Scientist: The target is a bacterial bifunctional deaminase-reductase C-terminal domain-containing protein from Bacillota.

Target sequence: MKKVILYIGMSLDGYIADKDMKVDWMNGDDLNNQESSYDKFVKSIDTIIMGYTTYHQVINVLAKDNWPYKGIMTYVITHRLLSNQEEIIFTNEKLFDLIQRLKKTKGKNIWICGGASIVNQLIRLNLIDEYRITIIPIILGAGIKLFEENNNEIKLKLVARDCYNGMMEICYQKR

Starting minibinder sequence: MTEEERKKRREELEDEAADSLDAIVFMIPMRKNAAKGDPELRERYDALIKDETKEHKRLLEEIAKL

The two are predicted to dock like this:
């Protein structure tokens, strides 16, 4: 059964964005490049779920002929009536129903592309199987929290860890 | 506008604002990871993050008027 994976970075105190939406704080020790865990992660998935605004921004950044997720089926959640493409499906299915259907297929894993809103919706539905979180060595003090208050308690099991550039990557799975 | 119409419009705007915020949070690490060593791609991400941040604020202002 496919796993639903949250793959995201956060500050030590649990923020995924600061108040000004700056990007510079996301550099661990900033020694340029150690190898990217992102590239390894992307190879482990065959399915992406994202919102329409995320989809639209990706195609605007990369120009229409350079979609970065070839070989990966992408589901774009939207009420817009758009024509599907070979590897891009536009759908208005509820997230719960879509994920339950996709988990029944054989293959690699499902990456939920999203920030706080979609993540906390999935946490409340208990739909995340694996939390792959990179902790960046900074206390931001304010911003957008990854984990909102009033989520249900979810017990986790540590299954992997790695450390690079002053960052700690942890991989928890539901117990 | 009726109370029912106002509630439905608020829900629509809140969904749009949440989707806009999720896109911003997605683009921040993409700007770092995908645009490493590519100043033009980095500038495109910076412009999109800036534009989407303005749109997110606009949506919040519309919600506040309801």
């Amino acid at each position: 059964m496919k796993k639903v994976i949250l793959y995201i970075g956060m500050s030590l105190d649990g923020y995924i964005a600061d108040k000004d939406m700056k990007v510079d704080w996301m550099n661990g020790d900033d020694l340029n490049n150690q190898e990217s865990s992102y590239d390894k992660f992307v190879k482990s998935i065959d399915t992406i779920i994202m919102g329409y605004t995320t989809y639209h921004q990706v195609i605007n950044v990369l120009a229409k002929d350079n979609w970065p997720y070839k070989g990966i089926m992408t589901y774009v959640i939207t009420h817009r009536l758009l024509s599907n493409q070979e590897e891009i499906i536009f759908t208005n299915e509820k997230l719960f129903d879509l994920i339950q259907r996709l988990k029944k297929t054989k293959g690699k894993n499902i990456w939920i592309c999203g920030g706080a809103s979609i993540v906390n919706q999935l946490i409340r539905l208990n739909l995340i199987d694996e939390y792959r979180i990179t902790i960046i060595p900074i206390i931001l003090g304010a911003g957008i929290k990854l984990f909102e208050e009033n989520n249900n308690e979810i017990k986790l099991k540590l299954v992997a860890r790695d450390c690079y550039n002053g960052m700690m990557e942890i991989c928890y799975q539901k117990r | 506008m009726t109370e029912e119409e106002r509630k439905k419009r608020r829900e629509e705007l809140e969904d749009e604002a949440a989707d806009s915020l999720d896109a911003i949070v997605f683009m921040i690490p993409m700007r770092k990871n995908a645009a490493k060593g590519d100043p033009e791609l980095r500038e495109r991400y910076d412009a999109l993050i800036k534009d989407e941040t303005k749109e997110h604020k606009r949506l919040l202002e519309e919600i506040a008027k309801l």

All structures and binding outcomes here are computed, not measured.

Is the design with binder mutations D19F and D22I worth pursuing for binding?

Colleague: No, it is predicted to bind far worse. On the binder's first helix, Asp19 hydrogen-bonds to target Thr53, and Asp22 to the target backbone from Gly115 to Ile118. Neither hydrophobic replacement can make those bonds, which may be why this design has no reliable placement. The starting design remains the parent.

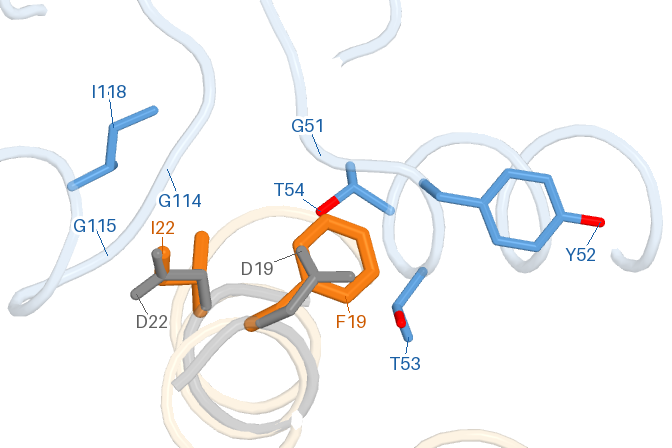
D19F and D22I laid onto the parent's pose, with old side chains gray, new ones orange, and target residues including Thr53, Gly115 and Ile118 blue. These views use one predicted model apiece and draw its polar contacts as dashes; the text follows the consensus of the predictions, so the two can differ.

Scientist: Do K32F and N33F strengthen the binder's hold?

Colleague: Yes, predicted binding strengthens greatly. At binder position 32, phenylalanine gives up lysine's hydrogen bond to the target's Met26 backbone, but still touches Met26 and Asn27 and adds Met167. Binder Asn33 has no steady partner, whereas Phe33 nestles against target Tyr7, Ser36, Tyr38 and Thr134. The rings probably bury more nonpolar surface, though their contributions can't be separated. This becomes the parent.

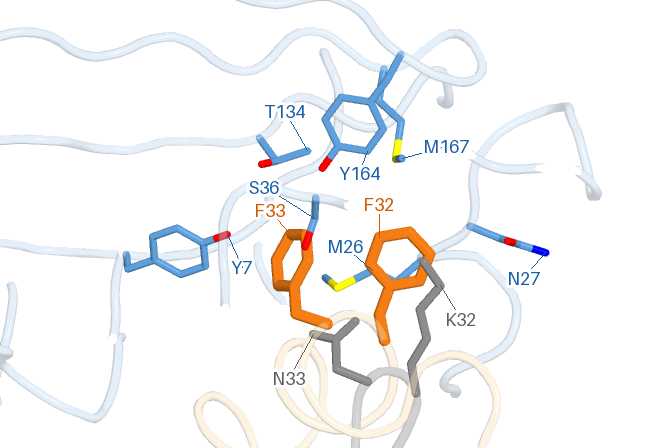
K32F and N33F beside target Tyr7, Met26, Thr134 and Met167.

Scientist: Is I49Q with E52H a gain or a loss?

Colleague: A large predicted loss. On the parent's second helix, Ile49 rests on target Val23, while Glu52 touches target Thr53 and hydrogen-bonds to Gln57. The design can't be placed with confidence, so disruption of those contacts is only an inference.

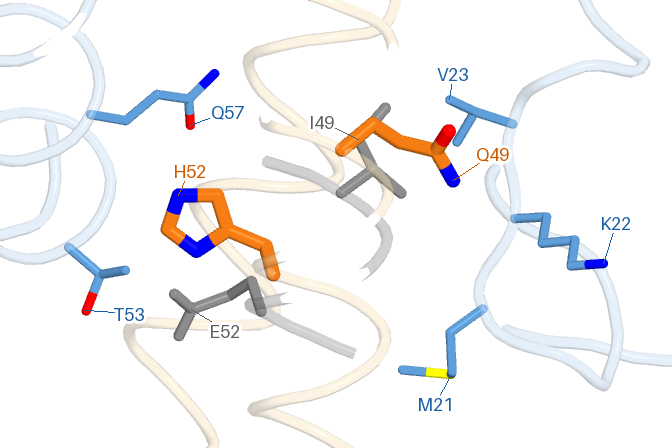
I49Q and E52H with target Val23, Thr53 and Gln57.

Scientist: Could D22S and I24R give a tighter hold?

Colleague: No, the modelled hold is much looser, and the binding position is uncertain. Serine is probably too short to reproduce binder Asp22's bonds to the target backbone, and arginine brings a charge where binder Ile24 lies against target Met21.

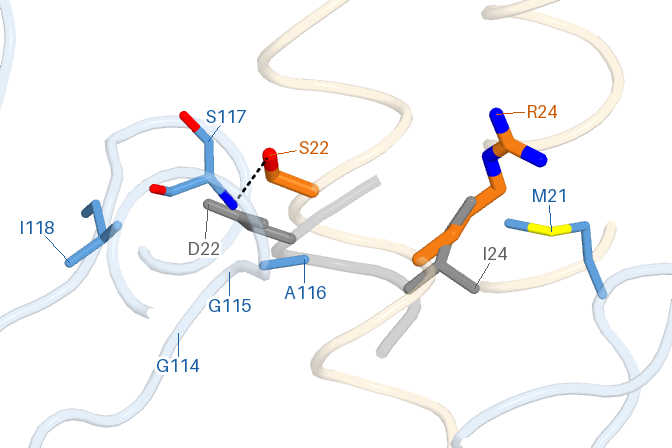
D22S and I24R near target Met21 and Gly114 through Ile118.

Scientist: If we make I24Y and E52S, do we lose affinity?

Colleague: Yes, predicted affinity falls sharply. Binder Tyr24 keeps the contact with target Met21 and adds a hydrogen bond to its backbone. Binder Ser52 still bonds to target Gln57 but no longer reaches target Thr53. These modest changes don't readily explain so large a drop.

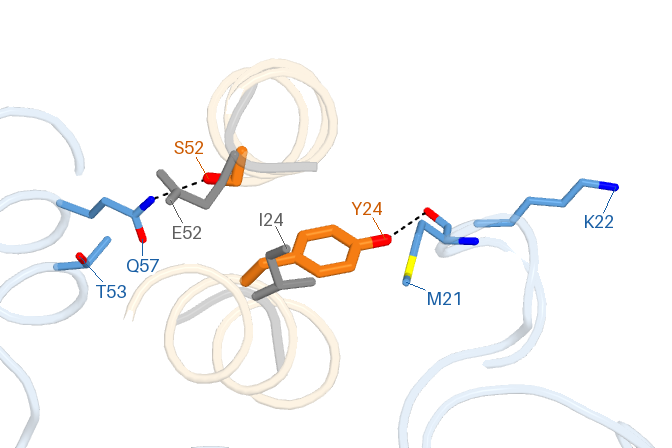
I24Y and E52S with target Met21, Lys22, Thr53 and Gln57.

Scientist: Is the design with F26W and R31V worth pursuing?

Colleague: No, it is expected to bind far worse. Binder Phe26 sits against target Thr54, Trp111 and Cys113; tryptophan loses Trp111 and picks up Val58 and Gly114. Binder Val31 touches target Val23, as arginine does. The larger ring may fit this pocket poorly, but R31V could share the blame.

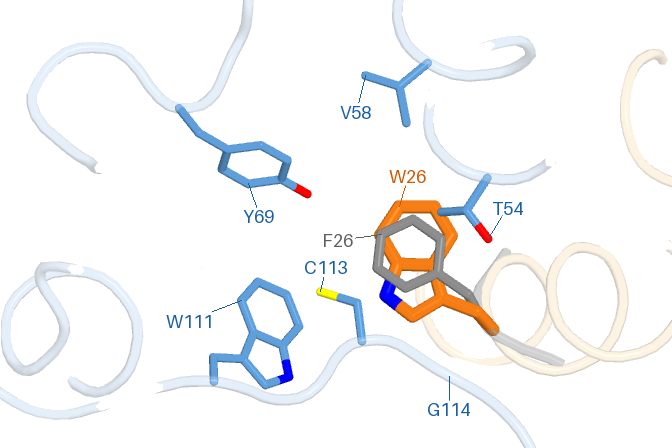
F26W among target Thr54, Val58, Trp111 and Cys113.

Scientist: Do M27R and A34L strengthen binding?

Colleague: No, computed binding gets much weaker. In the parent, Met27 lies against target Gln57 and Ala34 against target Tyr38. Charge at the first site or bulk at the second might be hard to accommodate, but there is no dependable pose to tell us.

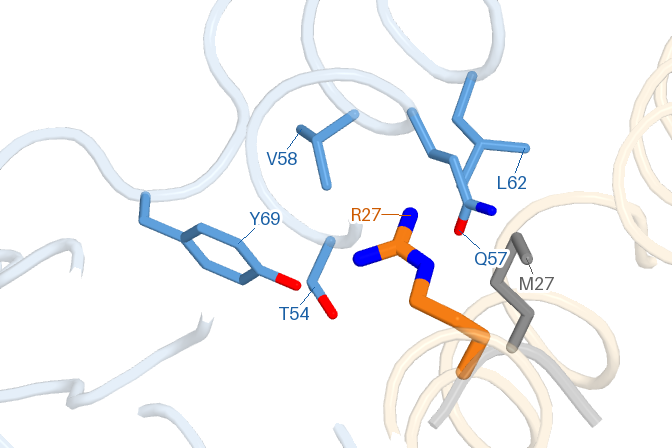
M27R near target Thr54, Gln57, Val58 and Leu62.

Scientist: Are D22S, R31Q and F32K together a gain or a loss?

Colleague: A heavy loss in the predictions, with no settled binding mode. The binder gives up Asp22, which bonds to the target backbone, Arg31, which touches target Val23, and the ring lying on target Met26, Asn27 and Met167. Polar anchoring and nonpolar packing plausibly both suffer.

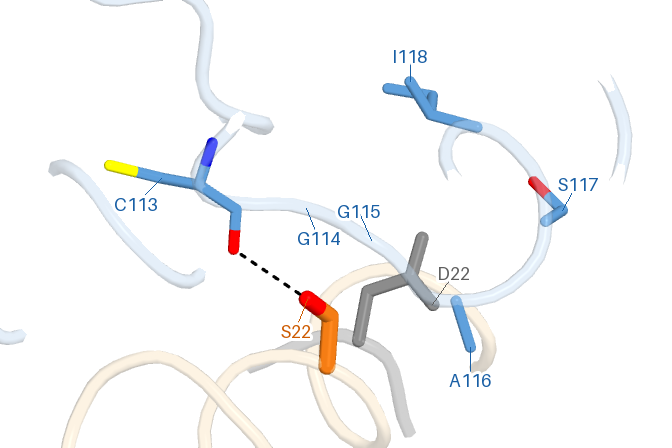
D22S beside target Cys113 through Ile118.

Scientist: Could F32Y and A34I tighten the hold?

Colleague: No, the predicted hold is far looser. Binder Tyr32 keeps phenylalanine's partners and adds a hydrogen bond to target Asn165, while binder Ile34 meets target Tyr38 as alanine does. The contacts leave the loss unexplained, and an extra hydrogen bond evidently guarantees nothing.

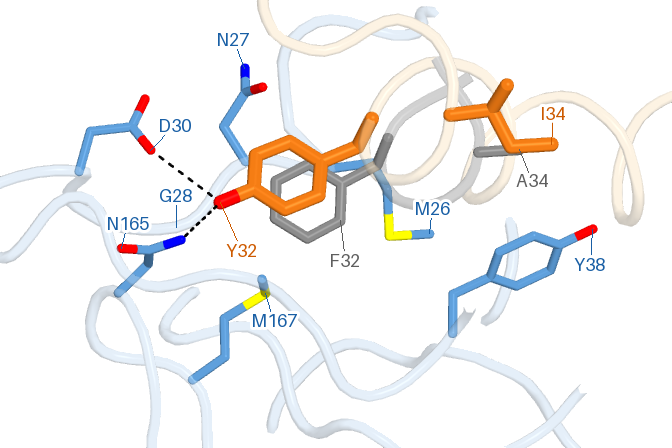
F32Y and A34I with target Met26, Tyr38, Asn165 and Met167.

Scientist: Do we lose affinity with D22S and A34S?

Colleague: Yes, computed affinity drops steeply, and no trustworthy pose emerges. Serine adds polarity where binder Ala34 touches target Tyr38. The recurring suspect is the loss of binder Asp22, whose carboxylate suits a run of backbone amide groups, though its effect isn't isolated.

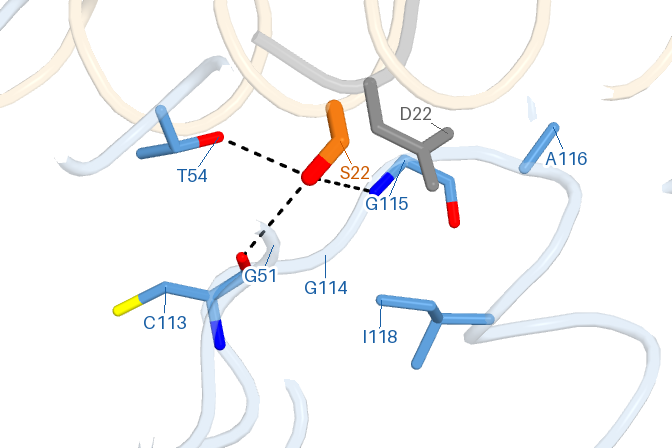
D22S near target Thr54, Gly114, Gly115, Ala116 and Ile118.

Scientist: Is a design combining A18G, D22P and R44F worth pursuing?

Colleague: No, it is predicted to bind far worse, and its placement is unclear. Binder Ala18 only grazes target Ser117, but binder Asp22 and Arg44 both hydrogen-bond to the target backbone, the latter at Leu62. Their replacements can't supply those bonds, and glycine and proline may also destabilize the first helix.

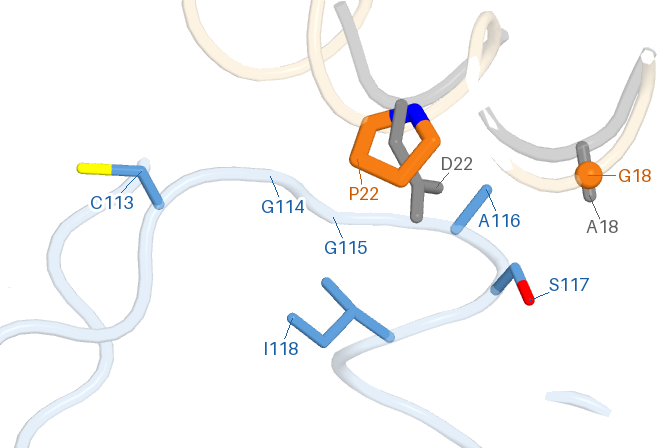
A18G and D22P laid onto the parent's pose beside target Cys113 through Ile118.

Scientist: Do L48G and E52Q strengthen the hold?

Colleague: Yes, modelled binding strengthens. Binder Leu48 lies against target Gln57, Val61 and Leu62, whereas glycine only brushes the first two. Binder Gln52 keeps glutamate's contact with target Thr53 and bond to Gln57. Elsewhere, binder Met27 gains target Leu62 and binder Ile28 gains target Met21, while binder Ile49 slips off target Val23. Removing bulk may let the helices settle differently, though the contacts give no clear cause. Both mutations enter the parent.

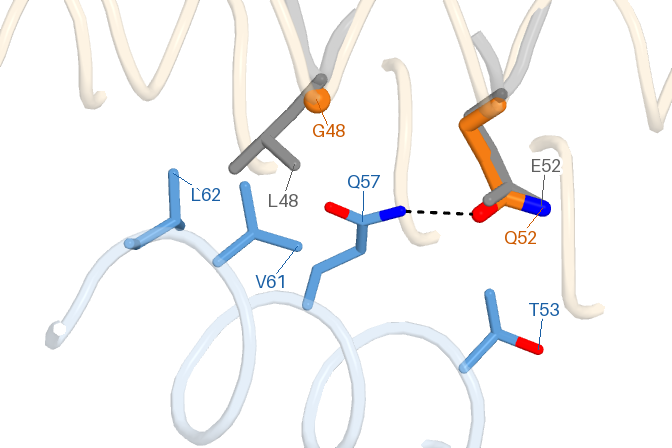
L48G and E52Q with target Thr53, Gln57, Val61 and Leu62.

Scientist: Would you call F26Y, F32R and Q52Y a gain or a loss?

Colleague: A large computed loss, without a convincing pose. The binder gains a hydroxyl in the largely nonpolar pocket around its residue 26, a charge in place of its Phe32 ring, and bulk where its Gln52 bonds to target Gln57. Any of these could be responsible.

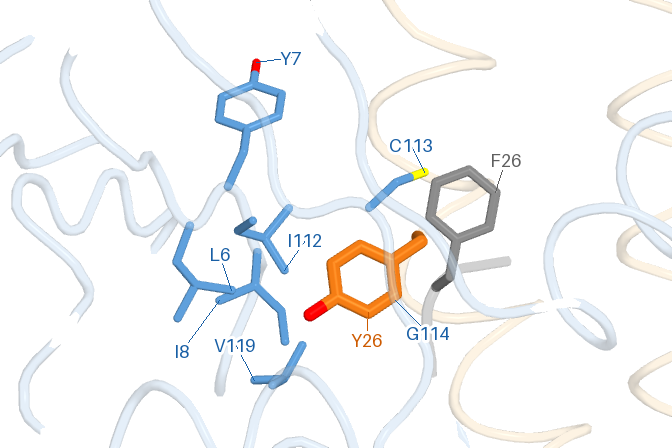
F26Y among target Tyr7, Ile8, Cys113 and Gly114.

Scientist: Could P29N, D46L and Q52E give a tighter hold?

Colleague: Yes, a tighter hold is predicted. Binder Pro29 touches target Met26, whereas Asn29 meets target Ile8 and hydrogen-bonds to the Gly9 backbone. Binder Leu46 rests on target Val23, which aspartate hardly reaches. The restored Glu52 keeps both its partners and now also presses against target Gln57. The new bond, added hydrophobic contact and removal of a helix proline could each help. All three mutations carry forward into the parent.

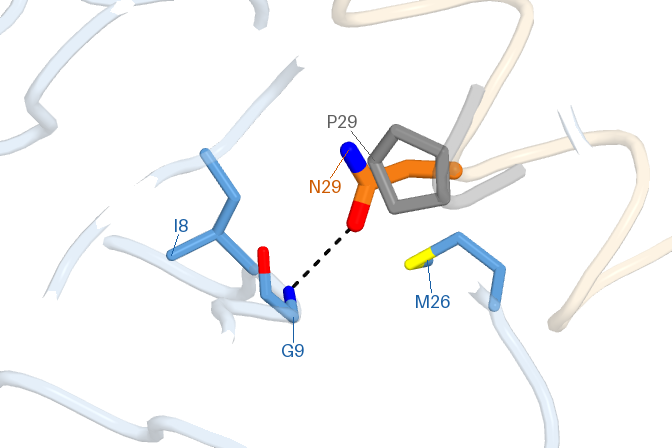
P29N beside target Ile8, Gly9 and Met26.

Scientist: If we make L21A, R44K and T53V in the binder, do we lose affinity?

Colleague: No, predicted affinity stays about the same. Binder Ala21 keeps little of leucine's contact with target Met21 and Ile144, and binder Lys44 loses arginine's bond to the target's Val61 backbone. Binder Val53 touches target Met21 as threonine does, now joined by binder His56. The lost contacts may be dispensable, or compensated. The parent is unchanged.

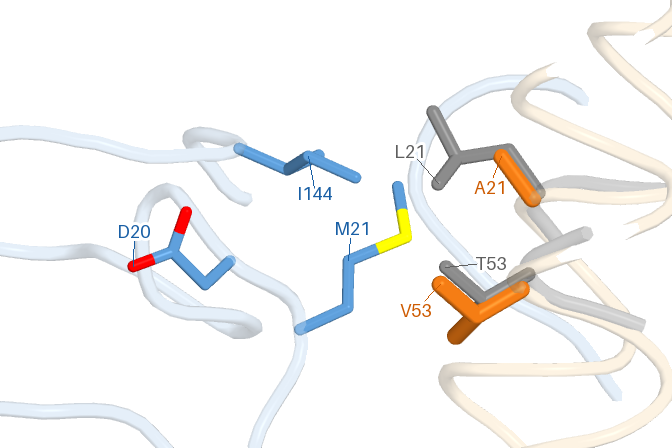
Binder mutations L21A and T53V near target Asp20, Met21 and Ile144.

Scientist: Is the design with D22Y and F33S worth pursuing?

Colleague: No, it is expected to bind far worse. Binder Tyr22 still lies along target Gly114 and Gly115 but makes none of aspartate's hydrogen bonds, and binder Asp19 loses target Thr53. Binder Ser33 keeps target Tyr38 and makes a backbone hydrogen bond to Ser36, but loses the ring's contacts with Tyr7, Ile8, Gly9 and Thr134. Two anchors appear to be weakened together.

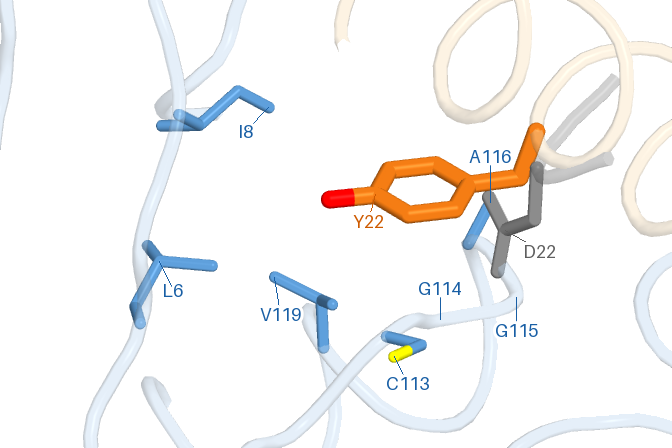
D22Y among target Gly114, Gly115, Ala116 and Val119.

Scientist: Do L21I, I28L and I49L strengthen binding?

Colleague: No, predicted binding gets weaker. Binder Ile21 keeps target Ile144 but loses Met21, binder Leu28 adds target Val23 to its Met26 contact, and binder position 49 stays marginal. Binder Arg44 also loses its bond to target Val61. Side-chain shape may matter, but the cause is unclear, since the design containing L21A tolerates similar losses.

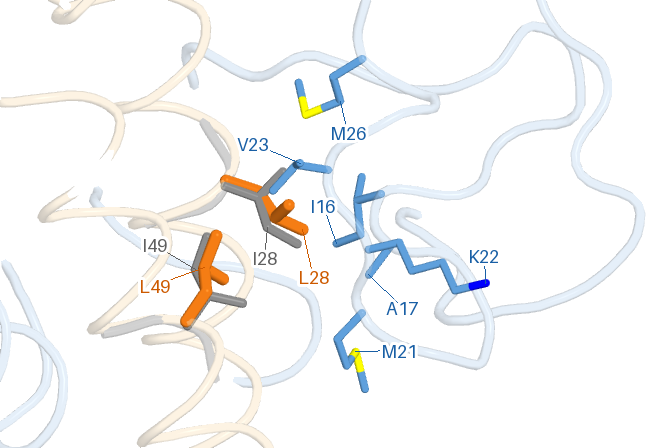
I28L and I49L with target Met21, Val23 and Met26.

Scientist: Which design ranks best overall?

Colleague: The current parent, which is predicted to bind far better than the start and has a confidently modelled interface. It carries P29N, K32F, N33F, D46L and L48G, with position 52 back at glutamate.

Its sequence: MTEEERKKRREELEDEAADSLDAIVFMINMRFFAAKGDPELRERYLAGIKDETKEHKRLLEEIAKL

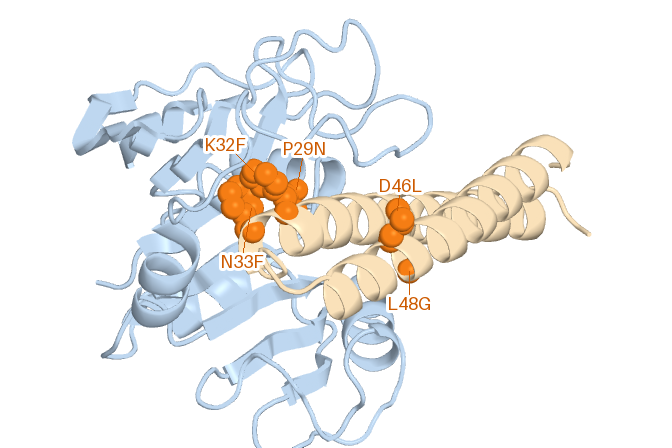
The final complex, with the target pale blue, the binder pale orange, and side chains that differ from the start as orange spheres.

Scientist: So what does this target want from a binder?

Colleague: The predictions favor a first helix that combines polar anchors with well-fitted rings. Binder Asp22 bonds to the target backbone from Gly115 to Ile118, Asp19 to target Thr53, and Asn29 to target Gly9. Phenylalanine is favored at binder position 26, against target Trp111 and Cys113; at 32, against target Met26 and Met167; and at 33, among target Tyr7, Tyr38 and Thr134.

On the second helix, the better designs have glutamate or glutamine at 52 to reach target Gln57 and accept glycine at 48, and the best adds leucine at 46 against target Val23. Binder positions 21, 44 and 53 allow some variation.

The predictions disfavor designs that replace Asp22, swap any of the three phenylalanines, put arginine at 24 or 27, or enlarge Ala34. Even the aromatic substitutes at 26 and 32 appear only in designs that fare poorly. Because every mutation comes with others, these preferences are inferred from combinations, and keeping Asp22 has the most consistent support.